# Fitting a nanobody to 3-hydroxyacyl-ACP dehydratase

This site on a Streptomyces 3-hydroxyacyl-ACP dehydratase mixes oily and charged side chains across helices, strands and loops. A binder must cover the oily surface while replacing the hydrogen bonds that polar groups lose when water is displaced. Structures and outcomes here are all computed, with nothing measured in a lab.

Target: MTAPSVSLLGLEPRSVLRDGGAVTARATVDPGHEVFPGHYPGFPVLPGVCLIEYADRSILFDQRRLDRERELVAVDRCRFRAPVFPGDELTLRVEYADGDDAAPELRSDVVVSTGRGRVAELRLRHRTVATGAGR

Starting nanobody: QVQLVESGGGLVQAGGSLRLSCAASGRTFSIFAMGWYRQAPGKQRELVAAIFGGGYAKYGDFVKGRFTISRGNAKNTVYLQMNSLSVEDTAVYYCAAISLDDIEGTVRIYKDFNYWGQGTQVTVSS

Predicted structure:
């Protein structure tokens, strides 16, 4: 089985911080990202799906630090409000819905912003998988 | 907002091979997954193969190594290589995609394909 690297991403959070149950992730959109020549020639814009995967990766990183293995299973809401350009500084904020660690699914409300304001609103669900290696 | 066009179907003898292609156009950078479903007369539409965001592929249980899904050099195209075909593989094969551009309802990442092609007929003769 081949696991092709979908457009997928090179958009790694520089930091993922917890504050009172909210999580904030930050990243810089690499101007050299290989998606930009094709999206779009002469007008580079980060594809919206990259923000979904960025949110997913940030949530997985946060949850793994808590020894919780998760897997994205649904997108309950997805709104792209404004374009994201090469070099933008992304701030992602996640608020988890009320629930305990034993809940079968984790629901996350996600807002992504740049210096120009809100660019995306997402609602994601992750299922709990068997505890991994942690750490 | 995404259009999918299949090609490569046709008539083939049992034991033979076909390669299906699906080209996407429109807002293709909103596509999270692409794949293939099939439907034989009187049967339910069933997953053949799909490639998802994160880069992994899934196959229907009946495939078991006979079919391979792959992406073309451009992200807008997927292929289905079908080998060792049998009469039970006769069906209309549909390209499908999950697009995540501005949704209100739930999209289950592994189930809710929301764009479909018109289908291409594959007929396997004995």
């Amino acid at each position: 089985m081949t696991a092709p690297s979908v457009s997928l991403l090179g958009l790694e959070p520089r930091s993922v911080l917890r504050d009172g149950g909210a999580v904030t992730a930050r990243a810089t959109v690499d101007p050299g990202h290989e998606v930009f020549p094709g999206h779009y020639p002469g007008f580079p814009v980060l594809p919206g799906v990259c923000l979904i995967e960025y949110a997913d990766r940030s949530i997985l990183f946060d949850q793994r630090r808590l020894d919780r293995e998760r897997e994205l299973v649904a997108v309950d809401r997805c709104r792209f409000r404004a374009p994201v350009f090469p070099g933008d500084e992304l701030t992602l904020r996640v608020e988890y819905a009320d629930g305990d660690d034993a809940a079968p699914e984790l629901r996350s409300d996600v807002v992504v912003s740049t210096g120009r304001g809100r660019v995306a609103e997402l609602r994601l669900r992750h299922r709990t998988v068997a505890t991994g290696a942690g750490r | 907002q995404v259009q999918l066009v299949e090609s490569g179907g046709g008539l083939v003898q049992a034991g033979g091979s076909l390669r299906l292609s699906c080209a996407a156009s429109g807002r293709t950078f909103s596509i999270f997954a692409m794949g293939w479903y099939r439907q034989a007369p009187g049967k339910q539409r069933e997953l053949v193969a799909a490639i998802f965001g994160g880069g992994y592929a899934k196959y229907g249980d009946f495939v078991k190594g006979r079919f391979t899904i792959s992406r073309g050099n451009a992200k807008n195209t997927v292929y289905l290589q079908m080998n060792s075909l049998s009469v039970e593989d006769t069906a209309v094969y549909y390209c499908a995609a999950i697009s995540l551009d501005d949704i209100e309802g739930t999209v289950r990442i592994y189930k809710d394909f929301n764009y479909w092609g018109q289908g291409t007929q594959v007929t396997v003769s004995s």

Numbering is sequential along each chain, not by an antibody scheme. Every swap is in the nanobody, whose binding loops are CDR1, CDR2 and CDR3. Each variant is compared with the baseline, the best design so far.

## V107->M

Q: V107 in CDR3 forms a backbone hydrogen bond with target V75. True or false: V107->M changes predicted binding very little.

A: False; it deteriorates, so V107 stays. The variant cannot be placed reliably on the target. Perhaps β-branched valine supports strand pairing better than flexible methionine.

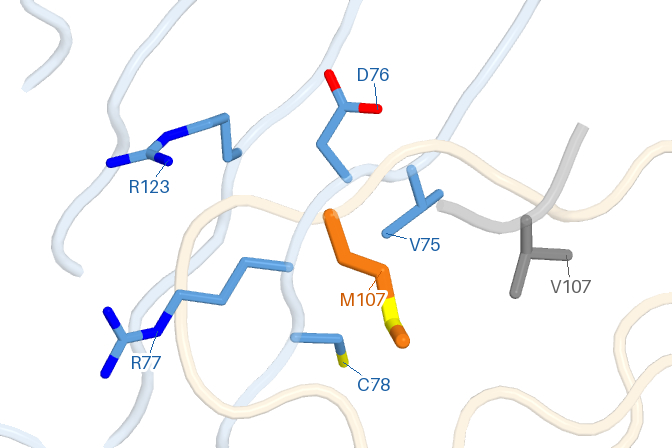
V107->M overlaid on the earlier pose near target V75 and D76, with the old side chain gray, the new orange and the target blue. In every panel, a dashed line is a polar contact in that particular model; the description keeps to bonds found in a majority of the models.

## Y56->R

Q: Y56 in CDR2 has no consistent target contact. Would Y56->R make a stronger or weaker candidate?

A: Stronger, the prediction suggests, and it becomes the baseline. The pose shifts, but R56 finds no consistent partner either, leaving the gain unexplained.

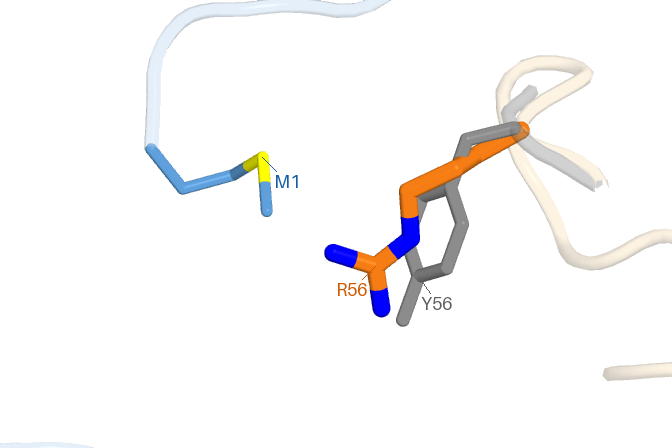
Y56->R near target M1, with the earlier binder overlaid on the variant's pose.

## F29->S, S30->T and T106->F

Q: In CDR1, F29 and S30 rest against target F80, and F29 shares a backbone hydrogen bond with target G48. T106 in CDR3 hydrogen-bonds to target D76 and R125. What is the predicted outcome of combining F29->S, S30->T and T106->F?

A: A large reduction in binding, so the baseline stands. No reliable pose emerges. Losing the ring of F29 or the hydroxyl of T106 could matter, but no single swap can be blamed.

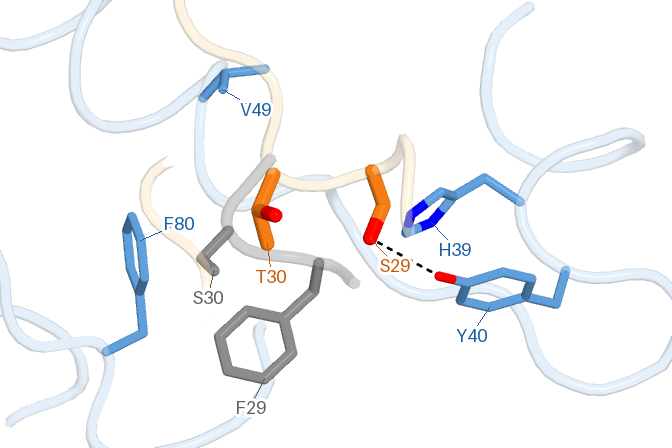
F29->S and S30->T near target H39, Y40, V49 and F80.

## I103->T

Q: I103 in CDR3 lies against target V75, R77 and C78, and its backbone hydrogen-bonds to target C78 and R79. How should I103->T rank in predicted binding?

A: Above the baseline, which it replaces. T103 keeps only the contacts with target R77 and C78. As the pose shifts, binder L100 leaves target V75, binder F29 reaches target V35 and G38, and binder F32 reaches target I52. The smaller side chain may let CDR1 settle better.

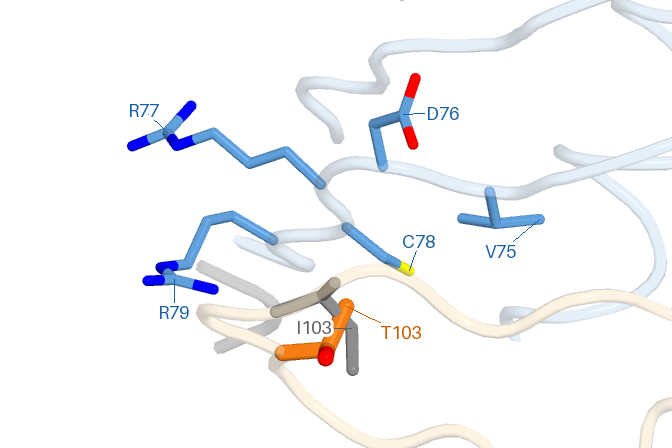
I103->T beside target V75, R77, C78 and R79.

## G53->L

Q: G53 in CDR2 only grazes target E53. Does G53->L strengthen predicted binding?

A: No; it matches the baseline and is not kept. L53 meets target V49 and C50, and binder K58 gains a salt bridge to target E71, without evident net benefit.

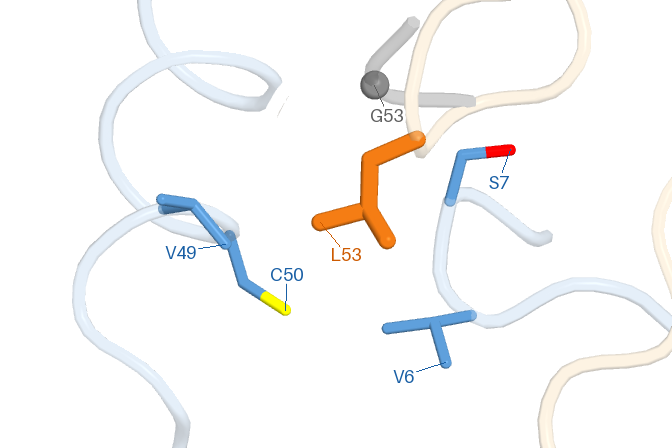
G53->L near target V49 and C50.

## G54->R

Q: The backbone of G54 in CDR2 hydrogen-bonds to target E53. Does the G54->R variant retain less predicted affinity?

A: No, about the same, and G54 stays. R54 leans on target L8 and preserves the hydrogen bond, which may matter more than the side chain.

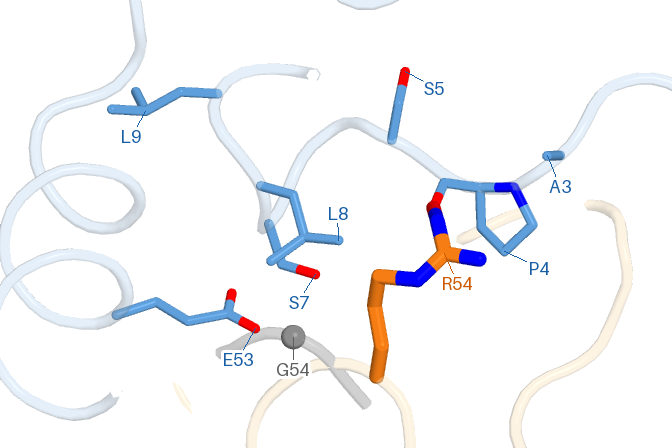
G54->R near target L8, L9 and E53.

## Y110->H

Q: Y110 in CDR3 brushes target E71 and L72. True or false: Y110->H has little effect on modelled binding.

A: False; it worsens, so Y110 remains. Histidine makes the same light contacts, but the pose moves. Binder F29 trades target V35, G38 and H39 for a backbone bond to target G48, while binder L100 meets target V75 and C78. Tyrosine may help orient the nanobody.

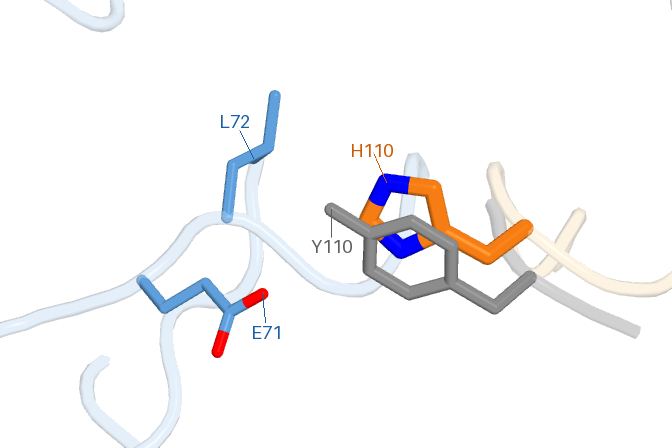
Y110->H beside target E71 and L72.

## A33->L

Q: A33 in CDR1 makes no lasting contact with the target. Would A33->L give a stronger or weaker candidate?

A: Stronger, as modelled, and the swap carries forward. L33 also lacks a target partner, but binder F32 gains target E53, and binder K58 forms a salt bridge with target E71. Leucine may brace the loops from within.

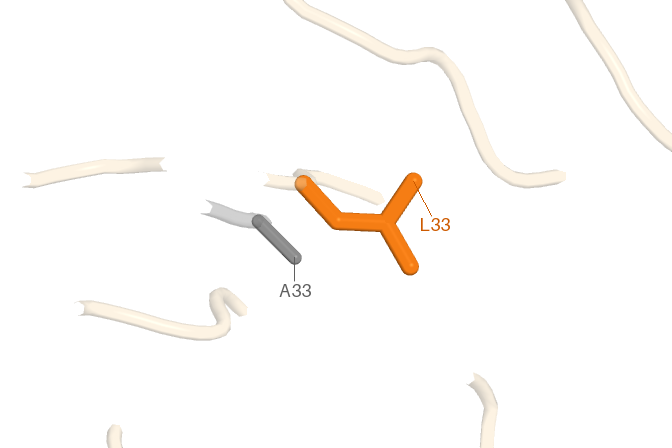
A33->L, with no target residue close enough to draw.

## D102->E

Q: D102 in CDR3 sits against target R79 and hydrogen-bonds to the backbone of target F80. What does D102->E do to computed binding?

A: There is no meaningful shift, so D102 stays. Glutamate keeps both contacts and adds target C78, suggesting that either carboxylate serves.

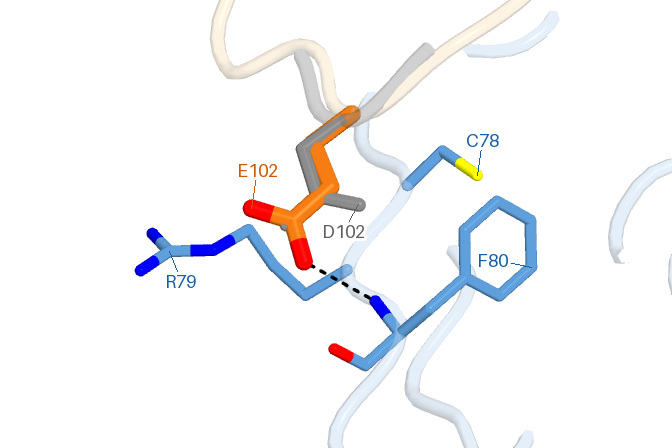
D102->E beside target C78, R79 and F80.

## G53->H

Q: Binder G53 now skims target L8, L9, G10 and E53. Where should G53->H rank in predicted binding?

A: Level with the baseline, which stands. H53 touches target V49, and its backbone bonds to target E53. Binder F52 and L100 gain target E53 and I52 respectively, while binder Y110 loses target E71. These changes may offset one another.

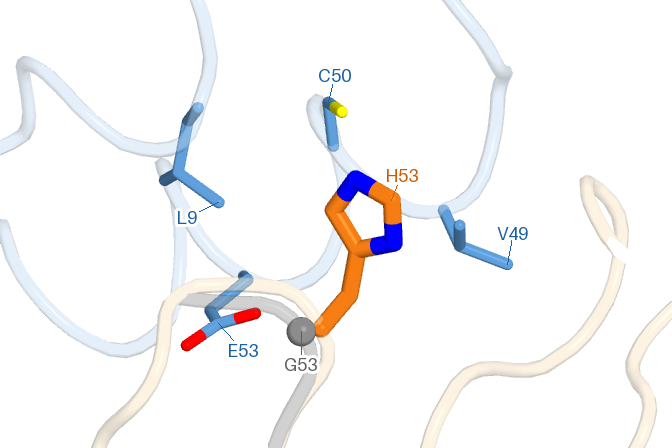
G53->H among target L9, V49, C50 and E53.

## F32->W

Q: F32 in CDR1 nestles among target V49, I52, E53 and L72. Does F32->W bring stronger modelled binding?

A: No, it weakens, and F32 is retained. W32 exchanges target E53 for V75. Binder E104 gains target R79, but binder K58 and Y110 lose packing against target E71, and binder I109 leaves target A74. The larger ring probably crowds this mostly oily patch.

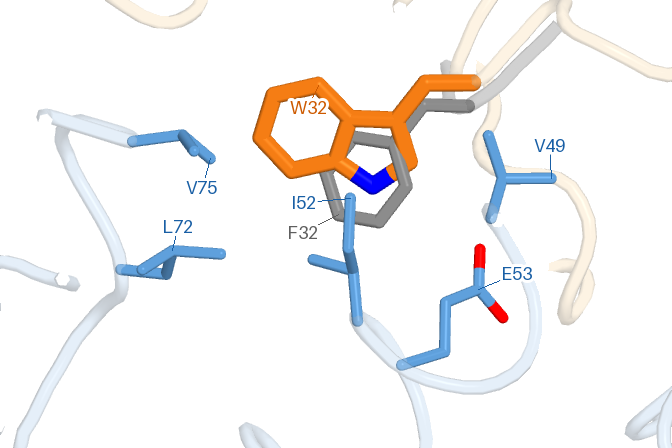
F32->W among target V49, I52, E53, L72 and V75.

## D102->I

Q: Binder D102 still contacts target R79 and the backbone of target F80. Does the D102->I variant retain less predicted affinity?

A: Yes, far less, and it is dropped. Its placement on the target is uncertain. Since glutamate is tolerated, the likely cause is losing a hydrogen-bond acceptor and a negative charge beside the target's arginine.

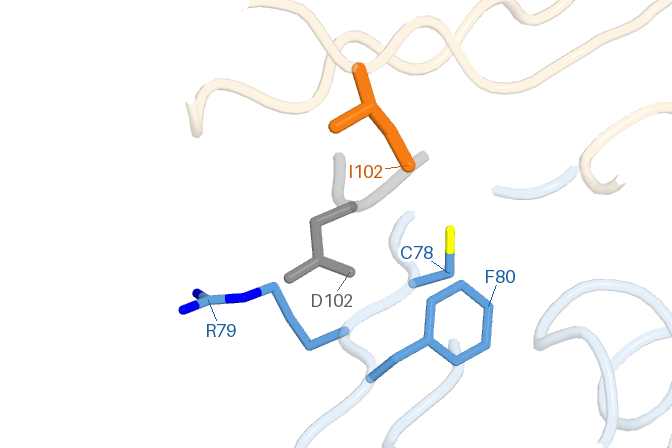
D102->I overlaid on the earlier pose near target C78, R79 and F80.

## D101->E

Q: D101 in CDR3 lightly touches target C78. True or false: D101->E hardly alters expected binding.

A: True, and D101 stays. E101 only grazes target C78 and F80, while binder L100 gains target I52. This position seems peripheral enough to accept either acid.

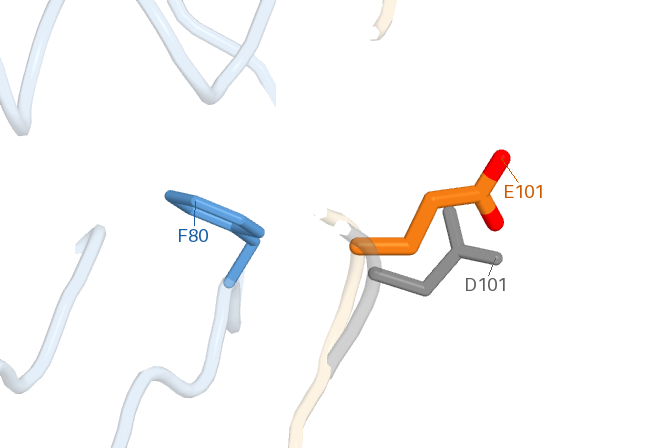
D101->E near target F80.

## F29->V

Q: Binder F29 spreads across target V35, G38, H39 and P47. Would F29->V be a stronger or weaker candidate?

A: Neither; predicted binding seems equivalent, and F29 remains. V29 touches only target H39, so the ring's wider reach appears dispensable.

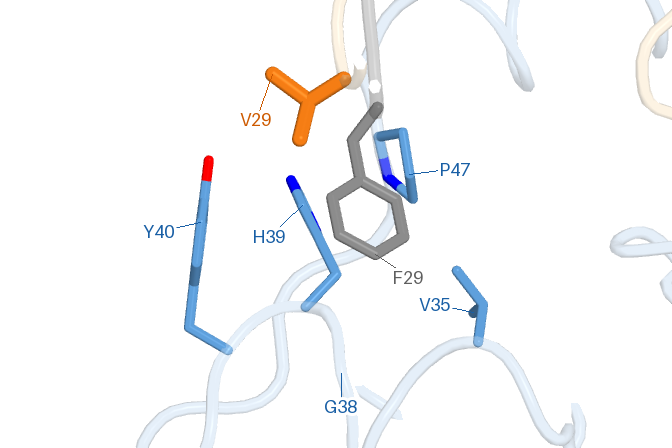
F29->V near target V35, G38, H39 and P47.

## G53->L, I98->L and S99->T

Q: Binder G53 brushes target L8, L9, G10 and E53, while I98 and S99 in CDR3 lack consistent target contacts. What is the predicted outcome of G53->L, I98->L and S99->T together?

A: An improvement, and all three are kept. L53 fits against target L9 and C50, and its backbone bonds to target E53. L98 and T99 still lack partners, but binder F52 gains target E53 and binder L100 gains target I52. G53->L alone is neutral on an earlier baseline, so the credit belongs to the set.

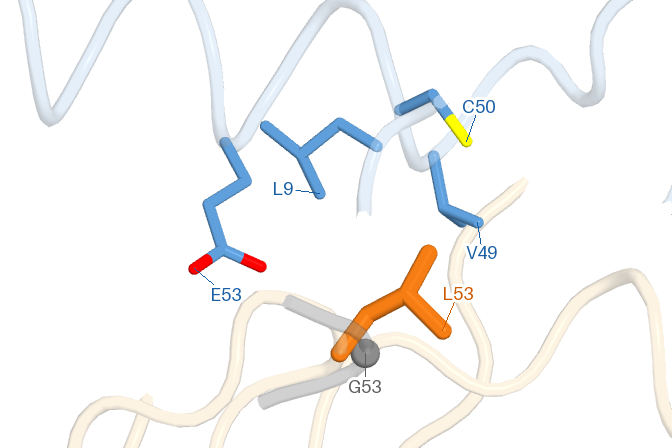
G53->L among target L9, V49, C50 and E53.

## The resulting design

The best design carries A33->L, G53->L, Y56->R, I98->L, S99->T and I103->T. Its interface is confidently modelled, and its predicted binding ranks far above the start.

Final nanobody: QVQLVESGGGLVQAGGSLRLSCAASGRTFSIFLMGWYRQAPGKQRELVAAIFLGGRAKYGDFVKGRFTISRGNAKNTVYLQMNSLSVEDTAVYYCAALTLDDTEGTVRIYKDFNYWGQGTQVTVSS

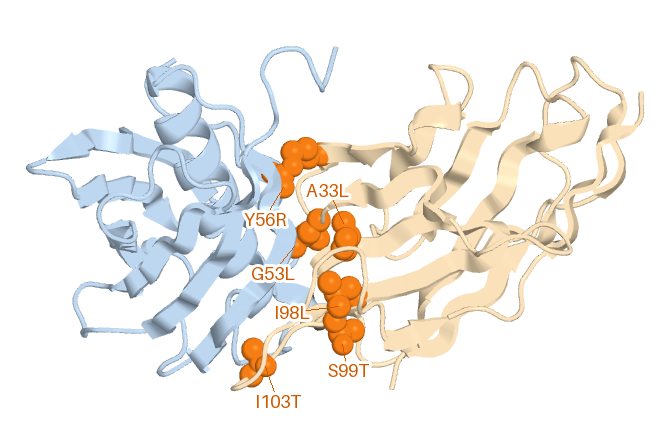
The final complex, with the target pale blue, the binder pale orange and side chains that differ from the start as orange spheres.

## What this target wants

The predictions favor a CDR3 that pairs with the target's strands, joining the backbones of binder T103, V107 and I109 to target C78, V75 and V73. They prefer threonine to isoleucine at binder position 103, an acid at 102, and phenylalanine at 32 against the oily patch around target V49 and I52.

They also favor leucine at binder position 33, probably as support, arginine at 56, and L53, L98 and T99 as a set. In the final model, binder R56, K58 and E104 form salt bridges with target D56, E71 and R79, although the first two also sit near positive charges.

Binder positions 29, 53, 54 and 101 tolerate the single swaps tried. The predictions argue against tryptophan at 32, oily isoleucine at 102, methionine at 107, histidine at 110, and the combination of F29->S, S30->T and T106->F.